Mutations in a minibinder against Escherichia coli purine nucleoside phosphoramidase

An isoleucine in a surface loop of Escherichia coli purine nucleoside phosphoramidase marked the site, offering a hydrophobic side chain to the second and third helices of a 91-residue minibinder. All structures and changes in binding described here came from computation, not experiment.

Target: MAEETIFSKIIRREIPSDIVYQDDLVTAFRDISPQAPTHILIIPNILIPTVNDVSAEHEQALGRMITVAAKIAEQEGIAEDGYRLIMNTNRHGGQEVYHIHMHLLGGRPLGPMLAHKGL

Starting binder: QLEADLTPEEWAARRRKGKRARKKAVKQVLKETGEDEDITDQDLLEIVWIVLIDVAKRYGKSAEDFNDMSEAEFAQEVRRHRAAERAAARQ

Computed backbone of the complex, before any changes:
């Protein structure tokens, strides 16, 4: 049974990526097809397929994702103007890789939280 | 347009168009070589990712430039990658 994703390979540095932060709990790397000047994916190193699969044991990693997001936002120069953090779950959320990840988006105005015409 | 001052809708449309083109290119190349059976969506995403990294290194392209690559341009890069992968497998 395959218990890994493309993000698992990025975490292990088995495929090239632009990793901007990594510690024992989380890894952050630039999205290869960004939606904003800053578009970074922040993920727990442990494979958790969806937000529905989290449990109390994951809380430290999940909390680290947020503190790392704040650190990266400062490094990217977007802390003052602002940014958006998004986690997508399953089909209606638009999740494509089943390894939970948080999008850090910034570097321009991001517009309404939801697109007007069901984008 | 380049990276500055795109509206959210323009960014999203550009990304969707590029993503569709790249996925179609991978599927086309795999079909040309008879490698398209049992390919999952995860397999397609992995091939796209690896090829995009190769493109960035080879041409010095930024991540934003990828969304402007045509399906045909990306397919050529997929063919290059797959040929290199086949050559390495003969070792």
């Amino acid at each position: 049974m395959a218990e890994e994703t493309i993000f698992s390979k990025i975490i292990r540095r088995e495929i090239p990526s632009d990793i901007v932060y990594q510690d024992d709990l989380v890894t952050a790397f630039r999205d290869i097809s960004p939606q904003a000047p800053t578009h970074i994916l922040i993920i727990p190193n442990i494979l958790i397929p969806t937000v529905n699969d989290v449990s109390a044991e994951h809380e430290q990693a999940l909390g680290r994702m947020i503190t790392v997001a704040a650190k990266i936002a400062e490094q990217e120069g977007i802390a003052e103007d602002g940014y958006r953090l998004i986690m997508n779950t399953n089909r209606h959320g638009g999740q494509e890789v089943y390894h939970i990840h948080m999008h850090l988006l910034g570097g321009r105005p991001l517009g309404p939280m939801l697109a007007h015409k069901g984008l | 347009q380049l990276e500055a001052d795109l509206t959210p809708e323009e960014w999203a449309a550009r990304r969707r168009k590029g993503k569709r083109a790249r996925k179609k290119a991978v599927k086309q190349v795999l079909k040309e070589t008879g490698e398209d059976e049992d390919i999952t969506d995860q397999d397609l995403l992995e091939i796209v990712w690896i090829v995009l990294i190769d493109v960035a290194k080879r041409y010095g392209k930024s991540a934003e430039d990828f969304n402007d690559m045509s399906e045909a341009e990306f397919a050529q890069e997929v063919r290059r990658h797959r040929a290199a992968e086949r050559a390495a497998a003969r070792q």

At the start, binder Trp49, Leu52, Ile53 and Phe66 gathered around that isoleucine, target Ile32. Binder Arg15, Lys19 and Glu46 formed salt bridges with target Asp31, Glu96 and Lys9, respectively. Each candidate was made from the best design so far and compared with it, and mutations were carried forward only where stated.

1. With Gln42→Phe, Glu46→Asp and Ala63→Tyr, predicted binding was much weaker. The binder could not be placed reliably, so its new contacts were unknown. The shorter aspartate may have missed target Lys9, or tyrosine may have crowded the space beside target Pro34, but no single mutation could be blamed.

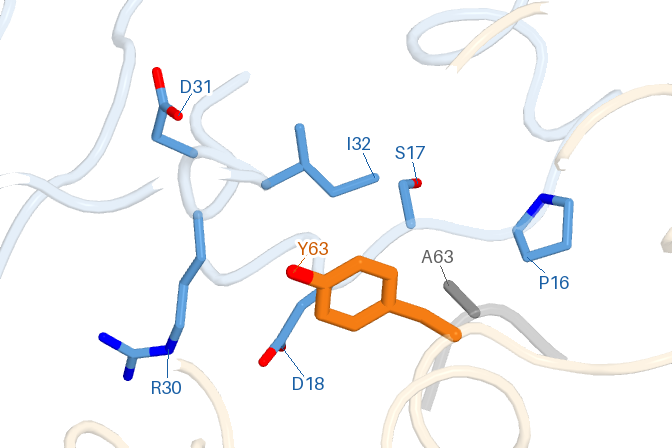
Ala63→Tyr, with the old binder laid onto the new pose, showing the old side chain in gray, the new one in orange and target residues including Asp18, Arg30 and Ile32 in blue. Here and below, any dashes link polar atoms that lie close in one sampled model; some don't hold up in repeat predictions, and the text doesn't count them.

2. Arg15→Ala and Tyr59→Asn left computed binding about level. Alanine still touched target Gln35 but gave up the salt bridge to Asp31 and the hydrogen bonds to Ser33 and His39. Binder position 59 had no lasting contact in either form. New hydrogen bonds from the binder backbone to target Arg108 may have offset the losses.

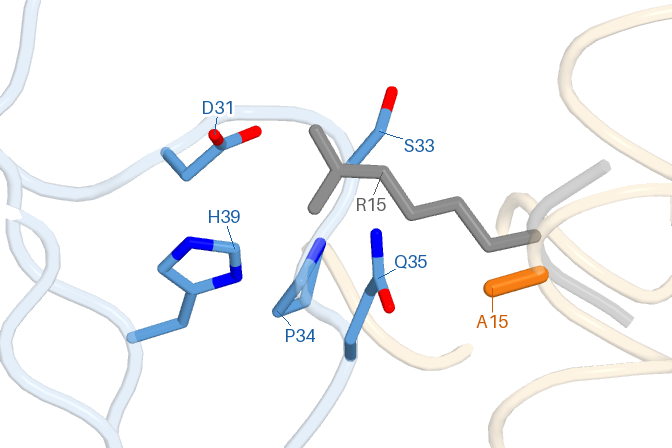
Arg15→Ala with target Asp31, Ser33, Gln35 and His39.

3. The calculation strongly favored Arg15→Gln, Leu52→Val and Phe66→Met, and all three were carried forward. Gln15 lost the links to target Asp31 and His39, but kept the hydrogen bond to the Ser33 backbone and lay against Ser33 and Gln35. Val52 stayed on target Ile32, whereas Met66 no longer held it. Binder Lys19 and Leu45 gained contacts with target Ser33 and Ile6, respectively, and binder Asn67 hydrogen-bonded to the target Pro34 backbone. Smaller side chains may have let the helices settle closer, though their separate effects were unresolved.

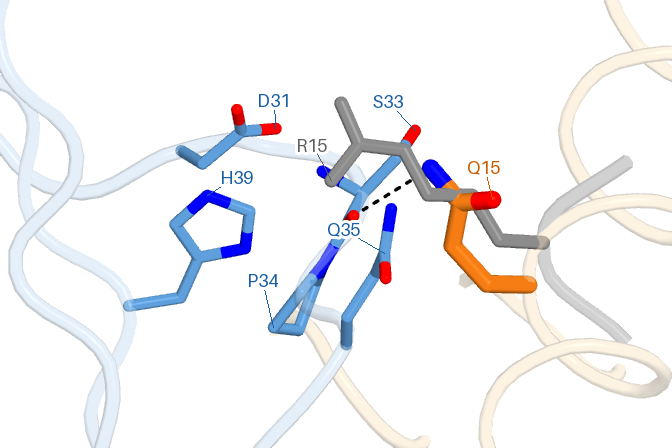
Arg15→Gln with target Asp31, Ser33, Gln35 and His39.

4. The predicted effect of Ile39→Val, Val52→Phe and Asn67→Gln was neutral. Binder position 39 remained outside the interface, Phe52 met target Ile32 as valine had, and the hydrogen bond from position 67 moved to the Ile32 backbone. The binder's first helix gained contact with target His116 and Pro34 while losing Leu110 and Gly111, possibly an even exchange.

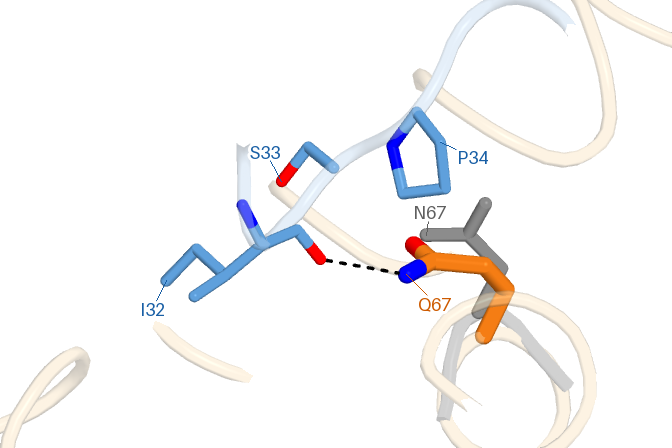
Asn67→Gln beside target Ile32, Ser33 and Pro34.

5. Computed binding went down sharply with Val52→Leu and Ala63→Val. Leu52 still met target Ile32, but binder position 63 shifted from Pro34 to Ile32. Binder Asn67 lost its backbone partner, and binder Trp11 left target Pro37. Valine branches close to the main chain and may have nudged the third helix out of position.

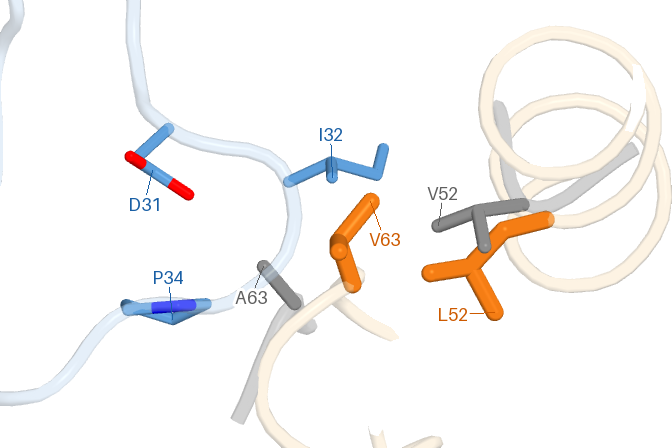
Ala63→Val and Val52→Leu with target Asp31, Ile32 and Pro34.

6. Val52→Leu and Ala63→Phe made little difference to predicted binding. Leu52 stayed on target Ile32, and the new ring kept Pro34 while reaching Asp18, Arg30, Asp31 and Ile32. Only position 63 differed from the previous candidate, implicating valine in that loss, at least alongside Leu52. Shape appeared to matter more than size.

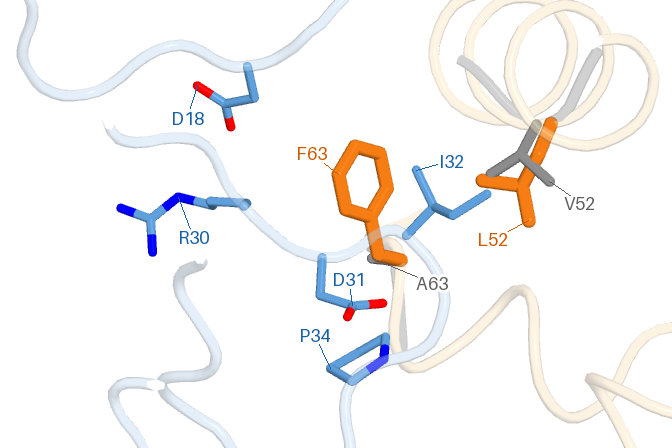
Ala63→Phe and Val52→Leu with target Asp18, Arg30, Ile32 and Pro34.

7. Predicted binding was stronger with Gln42→Tyr and Asn67→Gln, and this candidate became the best design so far. Tyr42 kept the contact with target Thr5, added Val97 and hydrogen-bonded to the Tyr98 backbone. Gln67 retained the bond to the target Pro34 backbone and also rested against Ser33 and Pro34. Both larger side chains combined packing with a backbone hydrogen bond, a plausible source of their joint benefit.

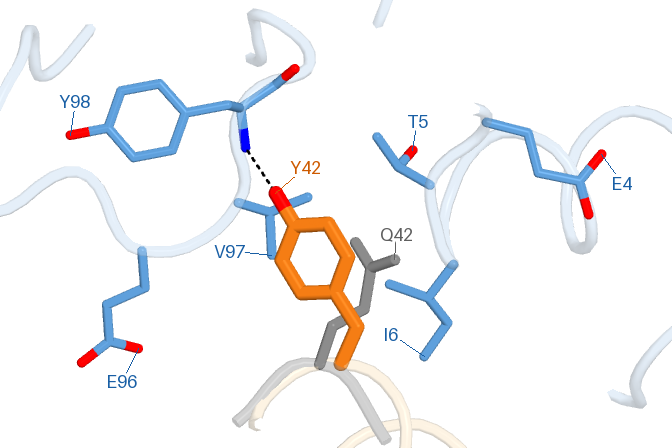
Gln42→Tyr with target Thr5, Val97 and Tyr98.

8. Trp11→Gln alone had a negative predicted effect. The indole had covered target Pro34, Gln35, Ala36, Pro37 and Arg108, whereas glutamine held only Arg108. Neither a hydrogen bond to that arginine nor new packing by binder Leu2 made up the difference, suggesting that this proline-containing loop suited a broad, flat ring.

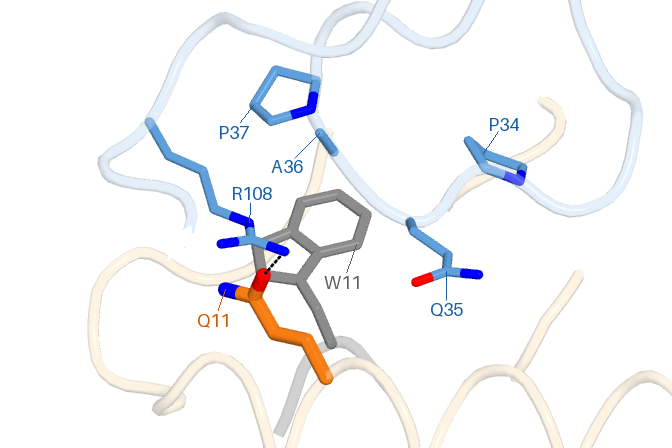
Trp11→Gln with target Pro34 through Pro37 and Arg108.

9. After Thr7→Ser, Ile53→Thr and Lys57→Arg, computed binding was essentially unchanged. Thr53 kept target Pro16 but lost Ile32, and binder Trp49 lost its hydrogen bond to the Pro16 backbone. Perhaps in compensation, binder Arg57 and Arg22 bonded to the target backbone at Ser17 and Ile32, respectively. Position 7 made no persistent contact.

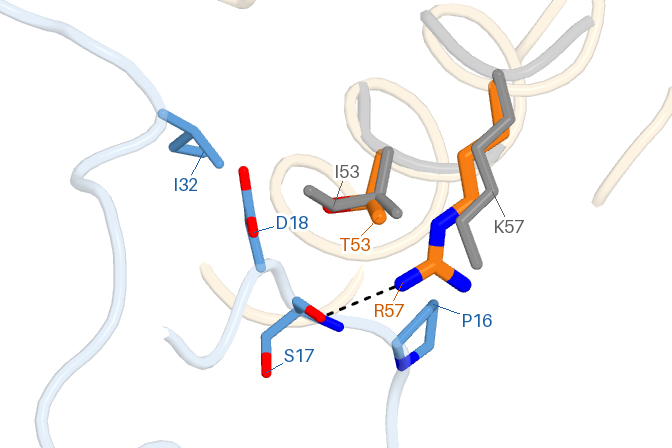
Ile53→Thr and Lys57→Arg with target Pro16, Ser17 and Ile32.

10. Trp11→His, Glu46→Gln and Gln67→Asp were heavily disfavored by the calculation. No dependable arrangement of the complex emerged. The mutations shrank the ring over target Pro34 through Pro37, removed the charge paired with target Lys9 and replaced a backbone-bonding amide with an acid. Any of these could have contributed.

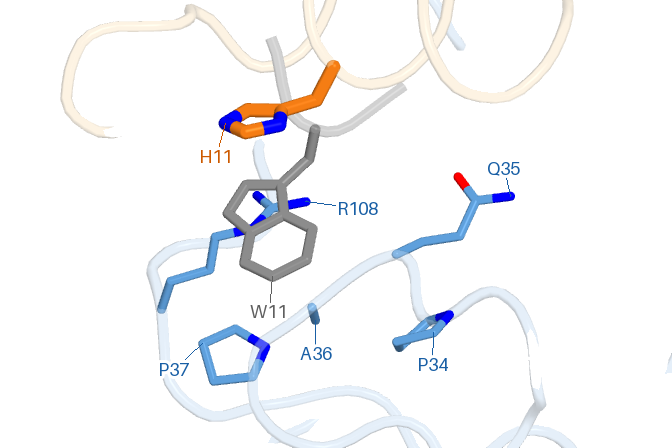
Trp11→His with target Pro34 through Pro37 and Arg108.

11. Computed binding went up slightly with Glu64→Ala, which was kept. Glutamate had rested on target Pro34, which alanine only grazed, and binder Arg22 gained a hydrogen bond to the target Ile32 backbone. The local contacts did not explain the small gain, although alanine's preference for helices may have helped.

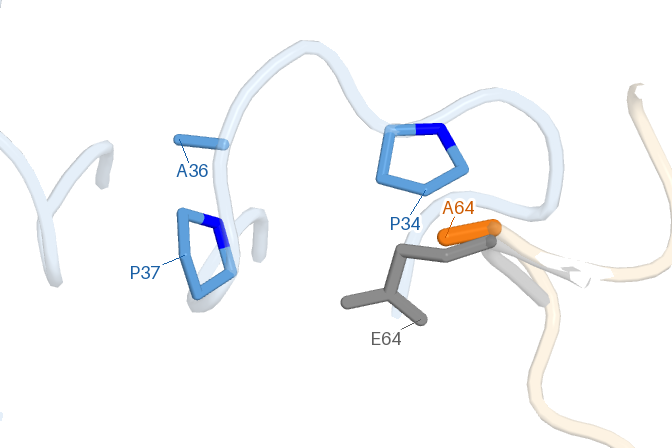
Glu64→Ala near target Pro34, Ala36 and Pro37.

12. The calculation was indifferent to Pro8→Met and Ala63→Phe. Met8 added target Leu110 to the existing Arg108 contact, and Phe63 again spread onto target Asp18, Arg30 and Asp31. However, binder Trp11 left target Arg108, and binder Gln15 and Arg22 lost hydrogen bonds to target Gln35 and Ile32. The added surface may merely have balanced these losses.

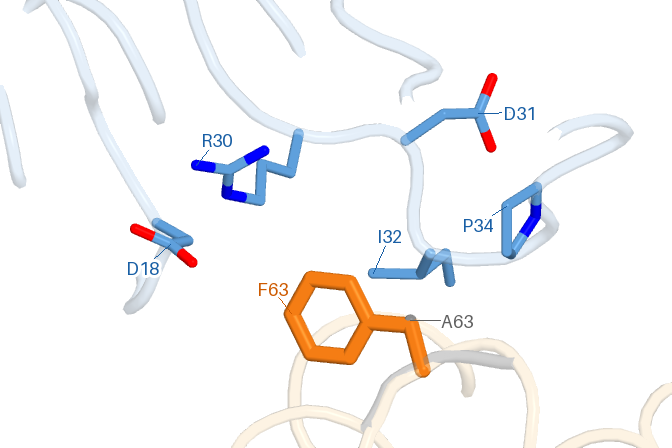
Ala63→Phe with target Asp18, Arg30, Asp31, Ile32 and Pro34.

13. For Trp11→Thr and Trp49→Val, the predicted effect was large and negative. The modelled complex was too uncertain for contacts to be read. Trp49 had sat among target Ile6, Phe7, Ile10, Ile15, Phe29 and Ile32 while bonding to the Pro16 backbone. Valine offered neither that reach nor a side-chain donor, but the simultaneous loss of Trp11 probably contributed too.

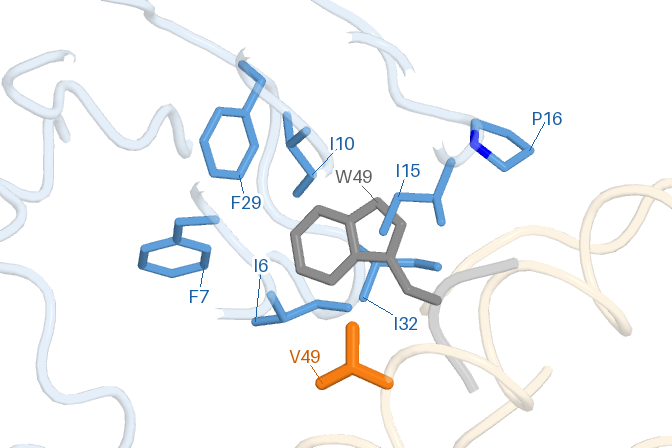
Trp49→Val among target Ile6, Phe7, Ile10, Ile15, Pro16, Phe29 and Ile32.

14. Trp11→Phe, Val48→Leu and Trp49→Met made predicted binding far weaker. Phe11 covered only target Gln35 and Ala36, and Met49 reached only target Ile6, Ile10 and Ile32, without the backbone bond. Position 48 remained marginal, while binder Gln15 lost its hydrogen bonds. Hydrophobic character alone apparently could not replace the pair of indoles.

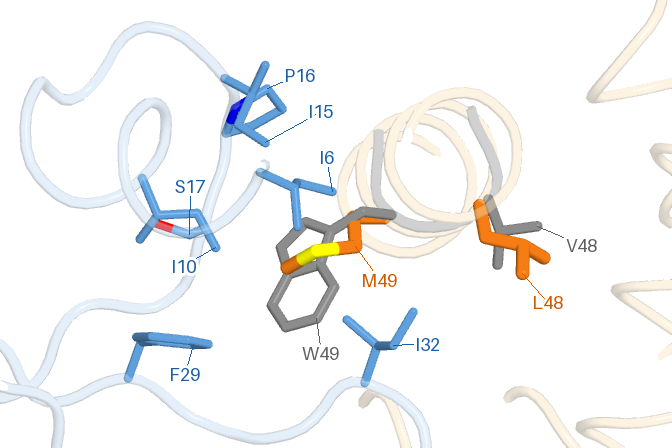
Trp49→Met and Val48→Leu with target Ile6, Ile10, Pro16 and Ile32.

15. Computed binding held roughly steady with Tyr42→Glu and Ala64→Glu. Glu42 stayed on target Thr5 and exchanged Val97 and Tyr98 for packing and a backbone hydrogen bond at Ile6. Glu64 returned to target Pro34. Position 42 thus seemed able to use either backbone partner.

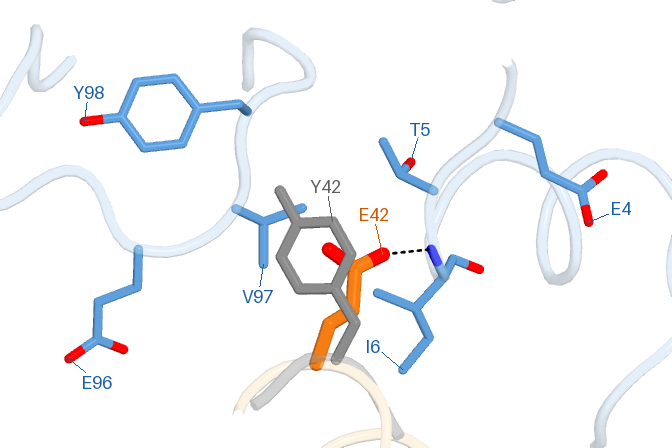
Tyr42→Glu with target Thr5, Ile6, Val97 and Tyr98.

16. The calculation disfavored Gln15→Asn with Val48→Phe. The shorter amide kept the bond to the target Ser33 backbone but lost the packing there and the hydrogen bond to Gln35. Phe48, like valine, only brushed target Ile32, and the salt bridge from binder Lys19 to target Glu96 disappeared. Either reduced reach or added bulk could have been responsible.

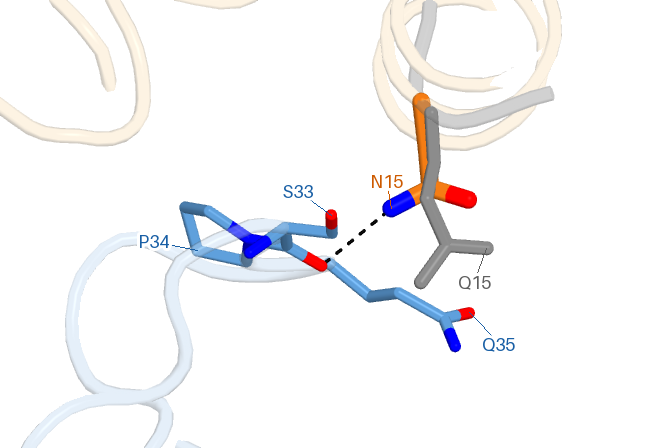
Gln15→Asn beside target Ser33, Pro34 and Gln35.

17. Glu3→Phe had no appreciable predicted effect. The glutamate, in a binder loop, had only skimmed target Pro37, and phenylalanine found no stable partner. Contacts elsewhere were both gained and lost, and the position appeared peripheral.

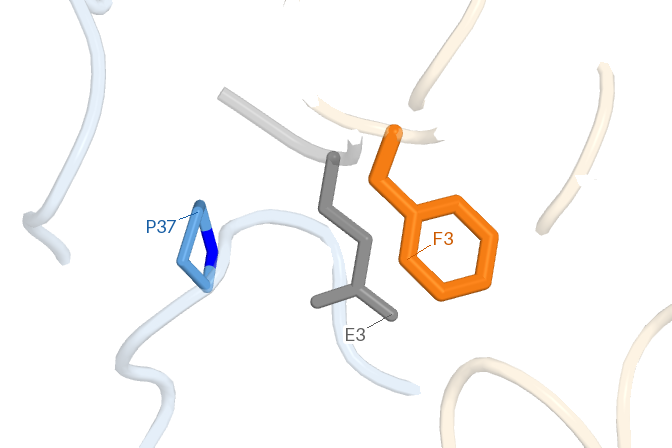
Glu3→Phe with target Pro37.

The best design overall was candidate 11, carrying Arg15→Gln, Gln42→Tyr, Leu52→Val, Glu64→Ala, Phe66→Met and Asn67→Gln. Its predicted binding was much stronger than that of the starting binder, and its interface was modelled with confidence.

Final binder: QLEADLTPEEWAARQRKGKRARKKAVKQVLKETGEDEDITDYDLLEIVWIVVIDVAKRYGKSAADMQDMSEAEFAQEVRRHRAAERAAARQ

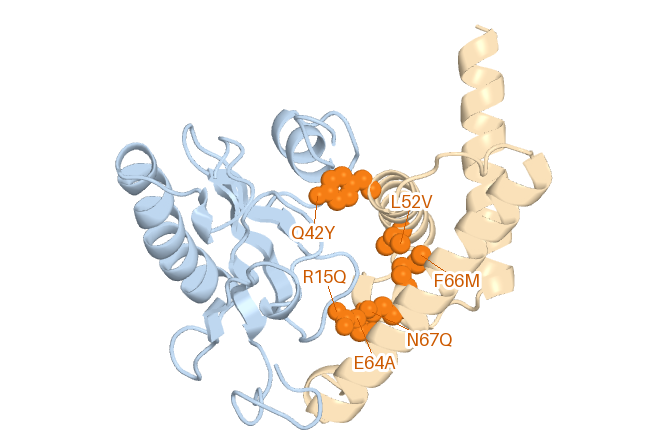
The final complex, with the target in pale blue, the binder in pale orange and side chains that differ from the start as orange spheres.

Against this target, the predictions favored a binder anchored by two tryptophans. Trp11 lay across the target loop from Pro34 to Pro37, and Trp49 filled the hydrophobic patch around target Ile6, Phe29 and Ile32 while bonding to the Pro16 backbone. Only Trp11 was tested alone. Aliphatic side chains at binder positions 45, 50, 52 and 53 bordered that patch, and binder Lys19 and Glu46 supplied charges opposite target Glu96 and Lys9.

Around this core, the predictions favored polar side chains that could both pack and reach the target backbone: glutamine at 15 and 67, and tyrosine at 42, where glutamate also seemed acceptable. These preferences, like those for Val52 and Met66, came from combined mutations. Alanine sufficed at 63 and was slightly preferred at 64, while extra contact from phenylalanine at 63 brought no net gain. The calculations argued against replacing either tryptophan and against valine at 63. Less certainly, they also argued against tyrosine at 63, altering Glu46, and pairing asparagine at 15 with a bulky residue at 48.